The starting design is a nanobody of 120 residues, directed at a helicase-associated domain-containing protein from Sinomonas.

Target sequence: MDEVMRQRMAREITGLPEPKQPEDQFARILHALADFHERHDRVPEWNAEEASESWLGAWLEAQRAAERSGTLPESRSRMIEEILGAHWA

Starting nanobody: EVQLVESGGGLVQPGGSLRLSCAASGFTSGPDALAWFRQAPGKEREFVAESLQGEESYYGASVVGRFTMSRDDSKNTVYLQMNSLRAEDTAVYYCAAIRFDDGGHFEAYWGQGTLVTVSS

The two are predicted to dock like this:
């Protein structure tokens, strides 16, 4: 899953072989979101006092807004759905 | 020590333009993601723009088409070009940065903010 997703994302974004780094940055944020969701059984909140949760929550809100306006790439939408479920936006 | 310093805020007329800067220091290899947020008086913090390393920027729905994010890696600086400004854009604007480690943990850094006032 993670390796196939990472290779698919790299190919779609750059049109080149897998990037020099082992993962691209979107996949790293998804990993953080998945870890948060697993540990807390909820989504991160953008208004949280803890800075890392606040940032991750704000990032998720940006993805939700992009999904609702139709500007989020389908590949990114599917990756978030794998973590949060079909009604994540 | 990682520091983010915003600048470029000020008073501007509606319809005007302003360019914000965020100078980053203390990163050994640079941040993994950079973002702009804003908070208007009495309101919750709002996402403005984000740039992942090597990818297109994303914008909040309220600013898409009017604001443009860019980077100057030679100066470790990110910019937010704000055009067609409205009174509703009045806020303190914050730069934010993220660094990831290999364990799925990350560190977030915020600047002190720069005030933008759009008033006729």
């Amino acid at each position: 899953m993670d390796e196939v997703m990472r290779q698919r994302m790299a190919r779609e974004i750059t049109g080149l072989p897998e990037p020099k780094q082992p993962e691209d940055q979107f996949a790293r944020i998804l990993h953080a979101l998945a870890d948060f969701h697993e540990r807390h059984d909820r989504v991160p909140e953008w208004n949280a006092e803890e800075a890392s949760e606040s940032w991750l929550g704000a990032w998720l809100e940006a993805q939700r807004a992009a999904e609702r306006s139709g500007t989020l790439p389908e590949s990114r939408s599917r990756m978030i759905e794998e973590i949060l479920g079909a009604h994540w936006a | 020590e990682v520091q983010l310093v915003e600048s470029g805020g000020g008073l501007v007329q509606p319809g005007g333009s302003l360019r914000l800067s965020c100078a980053a220091s203390g990163f050994t290899s640079g941040p993994d993601a950079l973002a702009w947020f804003r908070q208007a008086p009495g309101k919750e913090r709002e996402f403005v723009a984000e740039s992942l390393q090597g990818e297109e920027s994303y914008y909040g729905a309220s600013v898409v088409g009017r604001f443009t994010m860019s980077r100057d890696d030679s100066k470790n600086t990110v910019y937010l070009q704000m055009n067609s400004l409205r009174a509703e854009d009045t806020a303190v604007y914050y730069c934010a940065a993220i660094r990831f480690d290999d364990g799925g943990h990350f560190e977030a850094y915020w600047g002190q903010g720069t005030l933008v006032t759009v008033s006729s």

Numbering is sequential along each chain, not an antibody scheme. All structures and effects here are computed, and none has been confirmed by experiment.

The nanobody lies against a mostly helical surface. Its Ala33 (CDR1) and Ile98 (CDR3) pack on target Trp55, while Phe100 and Phe106 of CDR3 cover target Arg28, Ile29, Ala32, Ser52 and Leu56. In CDR2, Leu52 meets target Ile29 and Glu55 forms a salt bridge with target Arg76. Framework residues extend the contact to target Trp46, Ala51, Ala58 and Ala62. Each step changes the nanobody and is compared with the incumbent, the best design so far.

Step 1 changes aspartate 32 to asparagine and phenylalanine 100 to arginine. Asp32 hydrogen-bonds to target Gln25, and Phe100 packs on target Arg28 and Ile29. The predicted call on binding is unfavorable. No reliable pose emerges, so repulsion between the new arginine and target Arg28 is only a conjecture.

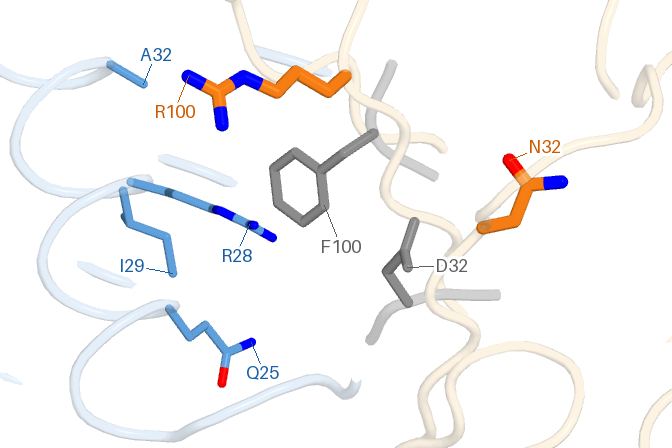
Phenylalanine 100 to arginine and aspartate 32 to asparagine near target Gln25, Arg28 and Ile29, with old side chains gray, new ones orange and target residues blue. Here and below, any dashes link polar atoms that lie close in one sampled model; a bond that most other predictions lack is treated as absent in the text.

Step 2 changes tyrosine 58 to tryptophan and phenylalanine 100 to tyrosine. Tyr58, in CDR2, grazes target Leu72, and Phe100 lies on target Arg28 and Ile29. The predicted affinity class is compromised. Both side chains grow, but the placement is too uncertain to show whether either crowds the interface.

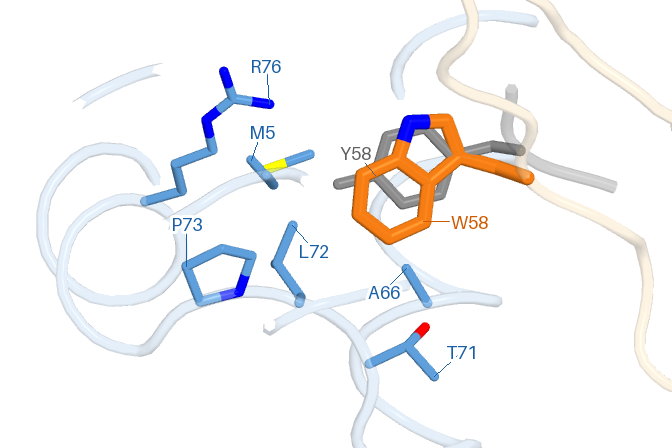
Tyrosine 58 to tryptophan near target Ala66, Leu72 and Arg76.

Step 3 changes aspartate 32 to glutamate and alanine 33 to isoleucine, where the old residues touch target Gln25 and Trp55 respectively. The modelled outcome is no real change in binding. Glu32 pairs with target Arg28 and Ile33 packs on target Gln25, but the pose shifts, costing the bridge to target Arg76 and packing on target Ile29. Gains and losses seem to cancel.

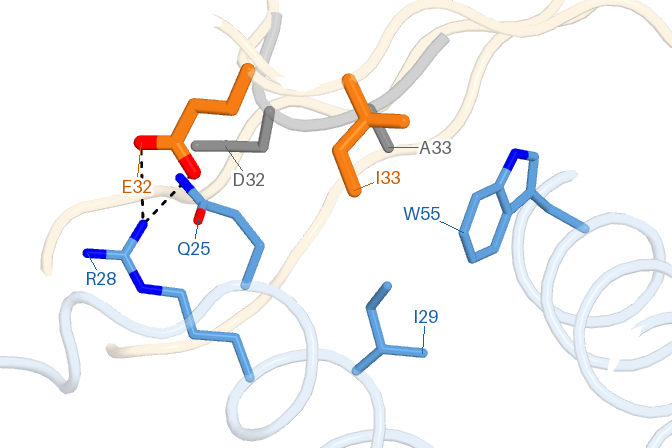
Aspartate 32 to glutamate and alanine 33 to isoleucine near target Gln25, Arg28 and Trp55.

Step 4 changes aspartate 32 to asparagine, beside target Gln25, and phenylalanine 106 to histidine, where the ring covers target Ala32, Ser52 and Leu56. The computed call is unfavorable, with no dependable pose. Polar histidine may suit this largely nonpolar patch poorly, though Asn32 could also be responsible.

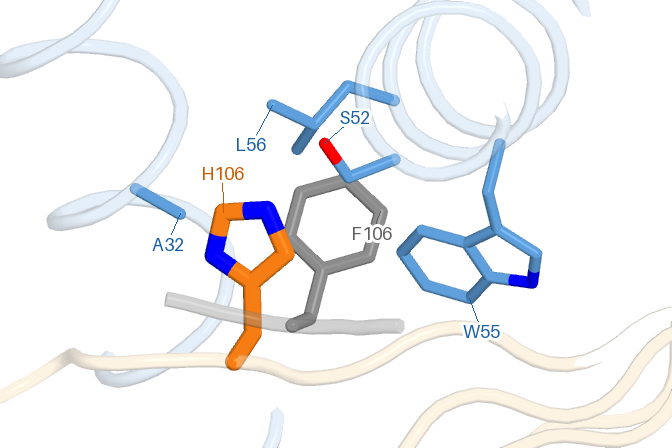
Phenylalanine 106 to histidine near target Ala32, Ser52, Trp55 and Leu56.

Step 5 changes alanine 33 to glycine and isoleucine 98 to valine. Both old residues pack on target Trp55. Predicted affinity is improved, and this becomes the incumbent. Val98 keeps that packing while Gly33 only brushes the ring. In the framework, Glu46 and Phe47 replace Arg45 against target Trp46, and Phe37 reaches target Ser54. Trimming both side chains may let the nanobody settle better around the bulky tryptophan.

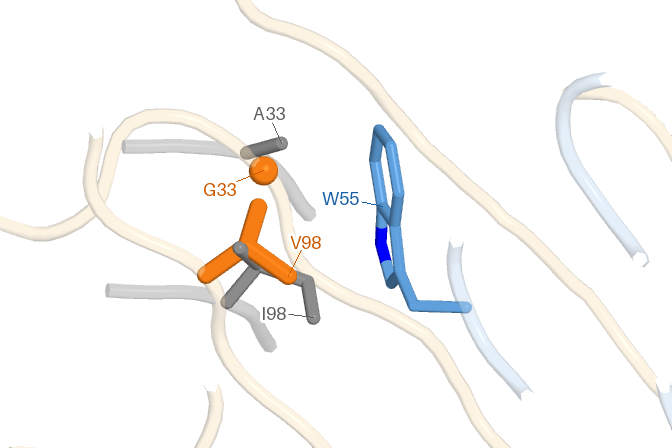
Isoleucine 98 to valine and alanine 33 to glycine beside target Trp55.

Step 6 changes leucine 34 to glutamate, aspartate 102 to proline and glycine 103 to tyrosine. Leu34 grazes target Trp55, Asp102 forms a salt bridge with target Arg28, and Gly103 has no stable partner. Binding is predicted to stay about level. Glu34 still grazes the tryptophan, Pro102 loses the bridge, and Tyr103 skims target Asp2. That bridge appears dispensable here.

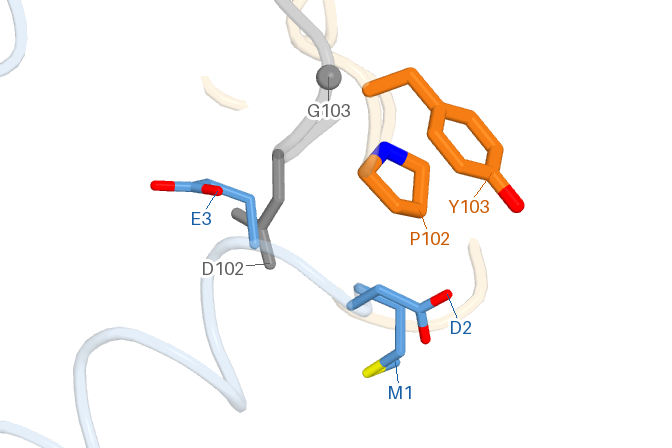
Aspartate 102 to proline and glycine 103 to tyrosine near target Met1, Asp2 and Glu3, with the old binder laid onto the new pose.

Step 7 changes glutamine 53 to isoleucine and glycine 54 to asparagine, in a part of CDR2 lightly touching target Lys20, Pro22 and Gln25. The predicted call is neutral. The Ile53 backbone hydrogen-bonds to target Gln25, and Asn54 to the backbone of target Lys20. Such peripheral bonds may merely replace bonds to water.

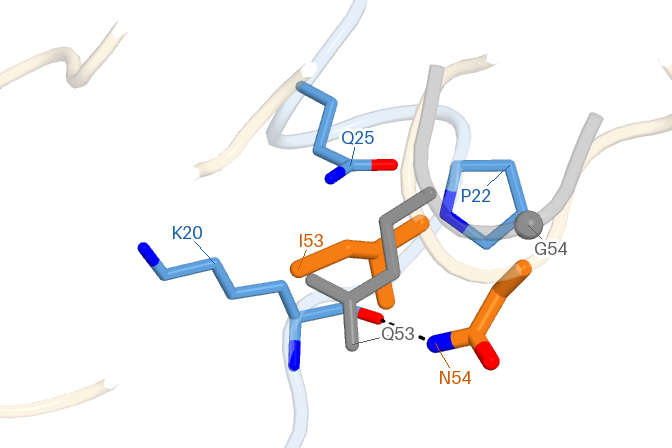
Glutamine 53 to isoleucine and glycine 54 to asparagine near target Lys20, Pro22 and Gln25.

Step 8 changes glutamine 53 to isoleucine and phenylalanine 106 to leucine. Gln53 skims target Lys20 and Gln25, while Phe106 packs on target Ala32, Ser52 and Trp55. The computed affinity class is unaltered. Ile53 brushes target Gln25, and Leu106 packs on target Ser52 and Leu56. A sizeable aliphatic side chain can apparently stand in for the ring.

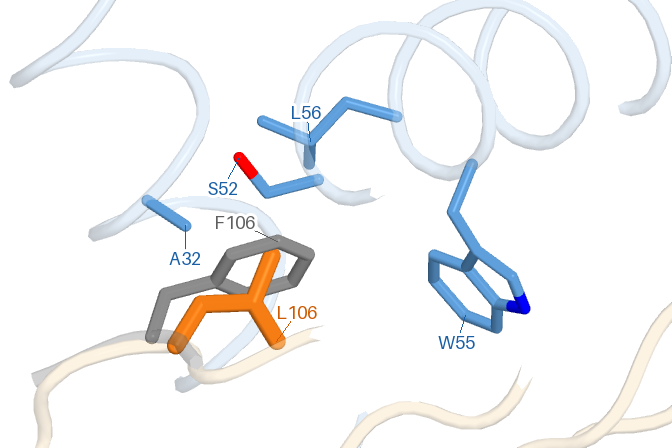
Phenylalanine 106 to leucine near target Ala32, Ser52, Trp55 and Leu56.

Step 9 changes glycine 104 to aspartate and alanine 108 to glycine in CDR3. Gly104 grazes target His31, and Ala108 packs on target Ala51 and Ser52. The predicted outcome is a large gain in binding, making a new incumbent. Asp104 has no steady contact and Gly108 touches only lightly. However, the Leu34 backbone now hydrogen-bonds to target Trp55 and Phe100 reaches target Ala32, while nanobody Glu50 loses a bond to the backbone of target Trp59. Removing the methyl may allow closer seating, though neither change is tested alone.

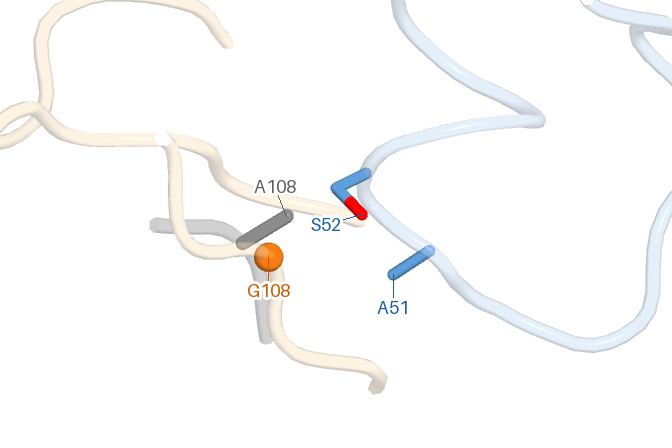
Alanine 108 to glycine beside target Ala51 and Ser52.

Step 10 changes glycine 33 to aspartate and leucine 52 to valine. Gly33 brushes target Trp55, and Leu52 packs on target Gln25, Ile29 and Trp55. The modelled call is strongly unfavorable. The nanobody adopts a different pose, with both new residues on target Gln25. A carboxylate may be hard to accommodate beside the tryptophan.

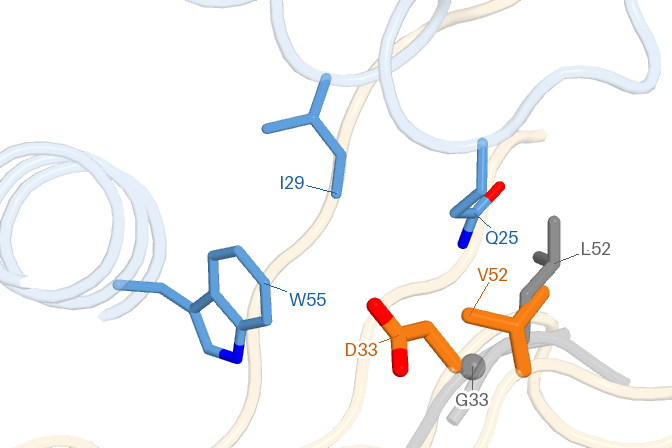
Leucine 52 to valine and glycine 33 to aspartate near target Gln25, Ile29 and Trp55, with the old binder laid onto the new pose.

Step 11 changes glycine 33 to lysine, next to target Trp55, and phenylalanine 100 to methionine, over target Arg28, Ile29 and Ala32. Predicted affinity is severely compromised, and no trustworthy pose results. A long charged side chain may not fit at 33, but the methionine's share is unknown.

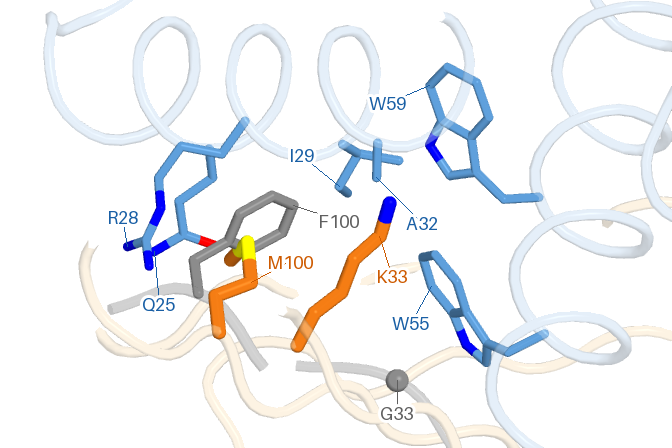
Phenylalanine 100 to methionine and glycine 33 to lysine near target Arg28, Ile29, Ala32 and Trp55.

Step 12 changes leucine 34 to tyrosine and leucine 52 to valine. Leu34 bonds through its backbone to target Trp55, and Leu52 packs on target Gln25, Ile29 and Trp55. The expected outcome is no real change in binding. Tyr34 keeps the backbone bond, which needs no particular side chain, and Val52 retains target Ile29 and Trp55. Tolerance of valine here points to Asp33 as the likelier problem in step 10.

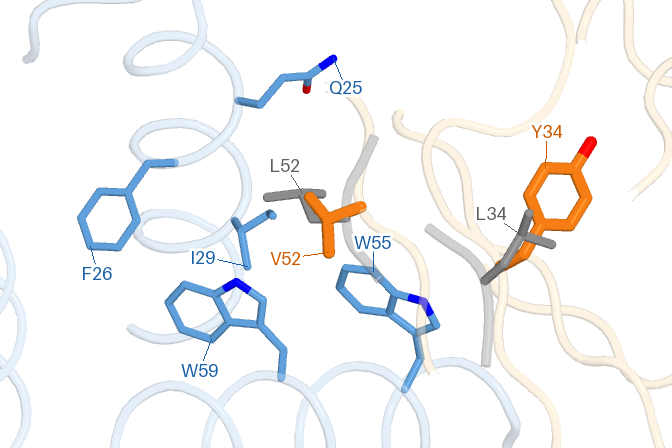
Leucine 52 to valine and leucine 34 to tyrosine near target Gln25, Ile29 and Trp55.

Step 13 changes aspartate 32 to glycine, glycine 33 to asparagine and phenylalanine 106 to glycine. The first two touch target Gln25 and Trp55 respectively, while Phe106 spans target Ile29, Ala32, Ser52, Trp55 and Leu56. The predicted call is strongly unfavorable. Asn33 packs on the tryptophan, but Gly32 loses contact, Gly106 only grazes target Ser52, and the Leu34 backbone bond disappears. Uncovering the patch beneath Phe106 is probably part of the cost.

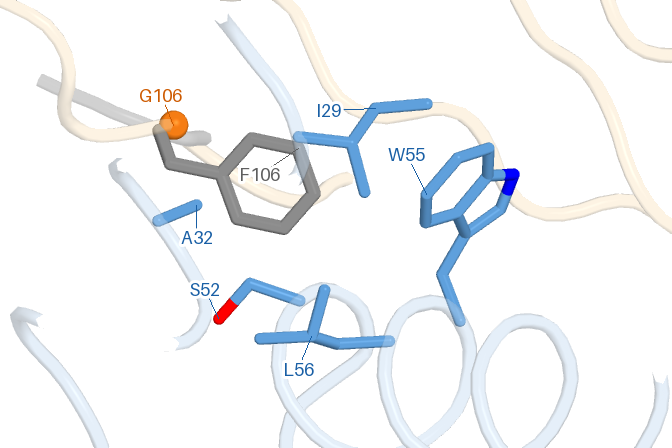
Phenylalanine 106 to glycine near target Ile29, Ala32, Ser52, Trp55 and Leu56.

Step 14 changes glutamate 50 to leucine, phenylalanine 100 to threonine and aspartate 101 to tyrosine. Nanobody Glu50 packs on target Ala58 and Trp59, Phe100 covers target Arg28, Ile29 and Ala32, and Asp101 skims that arginine. The modelled affinity class is unaltered. Leu50 adds packing on target Trp55, Thr100 hydrogen-bonds to target Arg28, and Tyr101 finds no lasting partner. These new contacts may offset the lost ring.

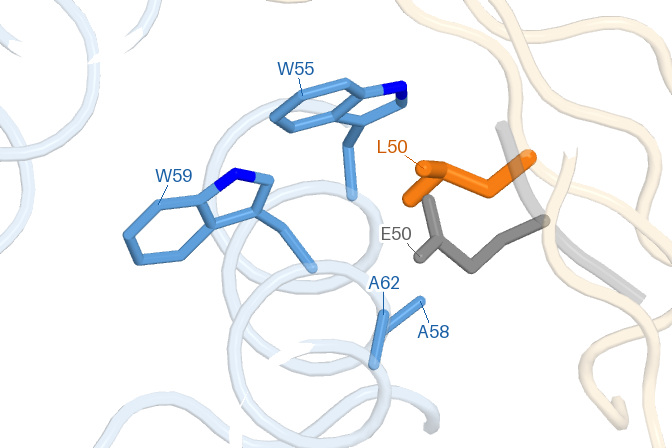
Glutamate 50 to leucine near target Trp55, Ala58 and Trp59.

Step 15 changes glutamate 50 to leucine, aspartate 104 to leucine and glycine 108 to leucine. Nanobody Glu50 rests on target Ala58 and Trp59, Asp104 has no stable partner, and Gly108 skims target Ala51 and Ser52. The predicted outcome is a large loss of binding. All three leucines pack, Leu104 on target His31 and Leu108 on target Ala51, Ser52 and Trp55, yet the pose shifts and the Leu34 backbone bond breaks. Since Leu50 is tolerated in step 14, bulk at 108 or the loss of Asp104 seems likelier to blame.

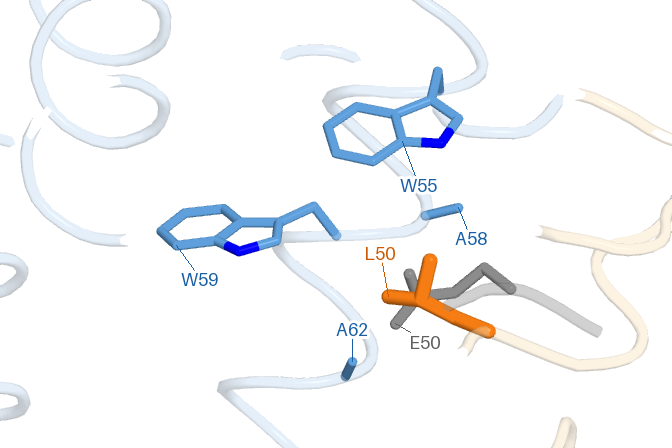
Glutamate 50 to leucine beside target Trp55, Ala58, Trp59 and Ala62.

Step 16 changes glycine 30 to proline, aspartate 32 to valine and glutamine 53 to isoleucine. Gly30 makes no steady contact, Asp32 hydrogen-bonds to target Gln25, and Gln53 brushes the same residue. The computed call is favorable, and this becomes the incumbent. Ile53 packs on target Gln25, Val32 lightly touches target Gln25, Arg28 and Ile29, and Pro30 stays clear. Proline may stiffen CDR1 while the nonpolar pair sheds water more easily. Ile53 appears in two neutral steps, so it may not suffice alone.

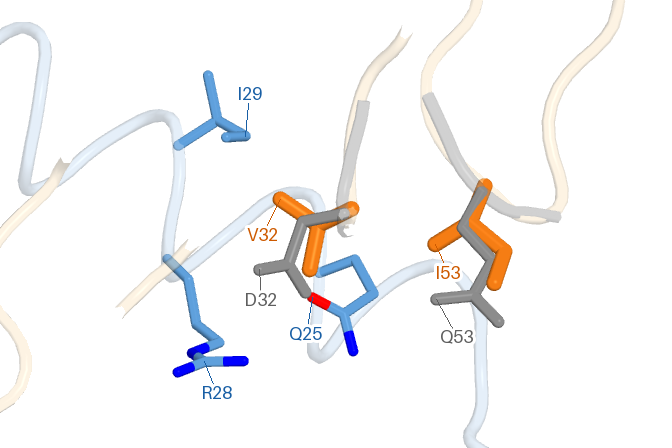
Aspartate 32 to valine and glutamine 53 to isoleucine near target Gln25, Arg28 and Ile29.

Step 17 changes tyrosine 58 to methionine and glycine 108 to asparagine. Tyr58 now packs on target Glu61, Ala62 and Ala65, and Gly108 grazes target Ala51 and Ser52. Predicted affinity is severely compromised, with no credible pose. Losing the flat ring and crowding position 108 are both possible causes.

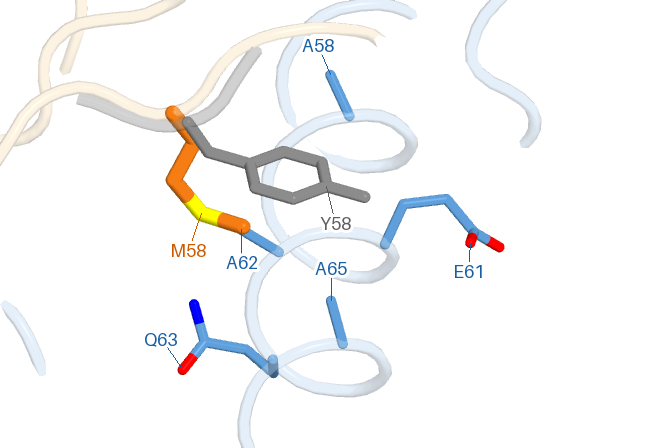
Tyrosine 58 to methionine near target Glu61, Ala62 and Ala65, with the variant laid onto the earlier design's pose.

Step 18 changes glycine 33 to asparagine, beside target Trp55, and leucine 52 to lysine, where the leucine packs on target Gln25, Ile29, Trp55 and Trp59. The expected outcome is a large loss of binding. The placement is unreliable, but burying a charge among these mostly hydrophobic residues would likely be costly, and Asn33 may add crowding.

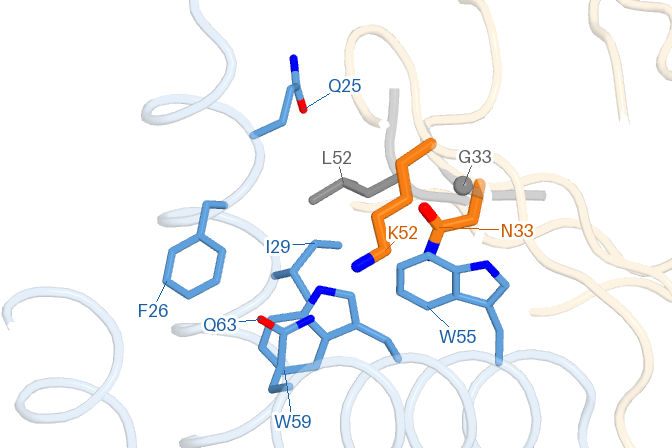
Leucine 52 to lysine and glycine 33 to asparagine near target Ile29, Trp55 and Trp59, with the variant laid onto the earlier design's pose.

Step 19 changes glutamate 55 to tyrosine and valine 98 to histidine. Glu55 pairs with target Arg76, and Val98 packs on target Trp55. The predicted call is unfavorable. Tyr55 hydrogen-bonds to target Asp24 and packs on target Phe26, while His98 meets target Ile29 and Trp55. The pose shifts, losing the Leu34 backbone bond and bringing nanobody Glu44 near the like-charged target Glu61. The new contacts apparently cannot repay this and the missing salt bridge.

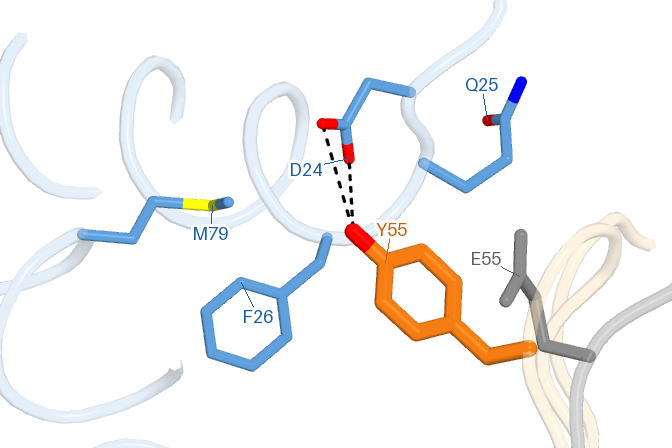
Glutamate 55 to tyrosine near target Asp24, Gln25 and Phe26, with the old binder laid onto the new pose.

The best design is the incumbent from step 16, which also carries the changes of steps 5 and 9. Its predicted binding is far better than the starting design's, and its modelled interface is confident.

Final nanobody: EVQLVESGGGLVQPGGSLRLSCAASGFTSPPVGLAWFRQAPGKEREFVAESLIGEESYYGASVVGRFTMSRDDSKNTVYLQMNSLRAEDTAVYYCAAVRFDDGDHFEGYWGQGTLVTVSS

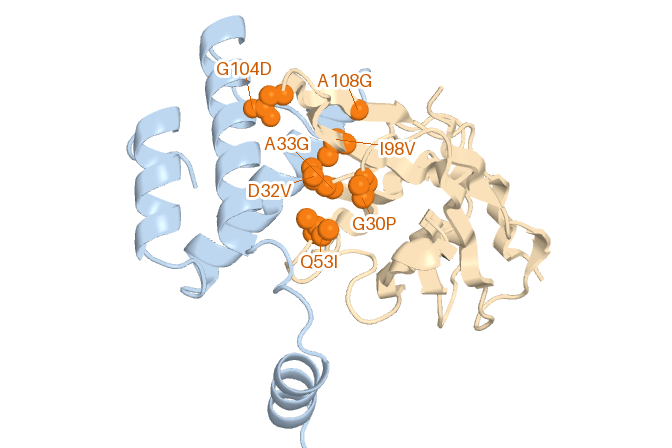
The whole final complex, with the target pale blue, the binder pale orange and side chains that differ from the start as orange spheres.

The predictions favor a close, mostly nonpolar fit around target Ile29, Trp55 and Trp59. On the nanobody, that means glycine at 33 and 108, compact valine at 98, and a backbone at 34 placed to hydrogen-bond with target Trp55. Positions 52 and 106 suit hydrophobic side chains, preferably the retained leucine and phenylalanine, though valine and leucine respectively are tolerated. Phe100 covers target Arg28 and Ile29, with threonine its only tolerated replacement among those tried.

Around this core, the predictions favor Val32 and Ile53 near target Gln25, together with Pro30, and Tyr58 against target Glu61, Ala62 and Ala65. In the final model, the acidic Glu55 and Asp104 pair with target Arg76 and Arg28, and framework Phe37, Phe47 and Trp110 pack on the target between Trp46 and Ala58. The predictions argue against polar or charged side chains at 33, lysine at 52, added bulk at 108, a tiny or polar residue at 106, and extra contacts that come at the cost of the pose. Because every step combines changes, these preferences remain inferences.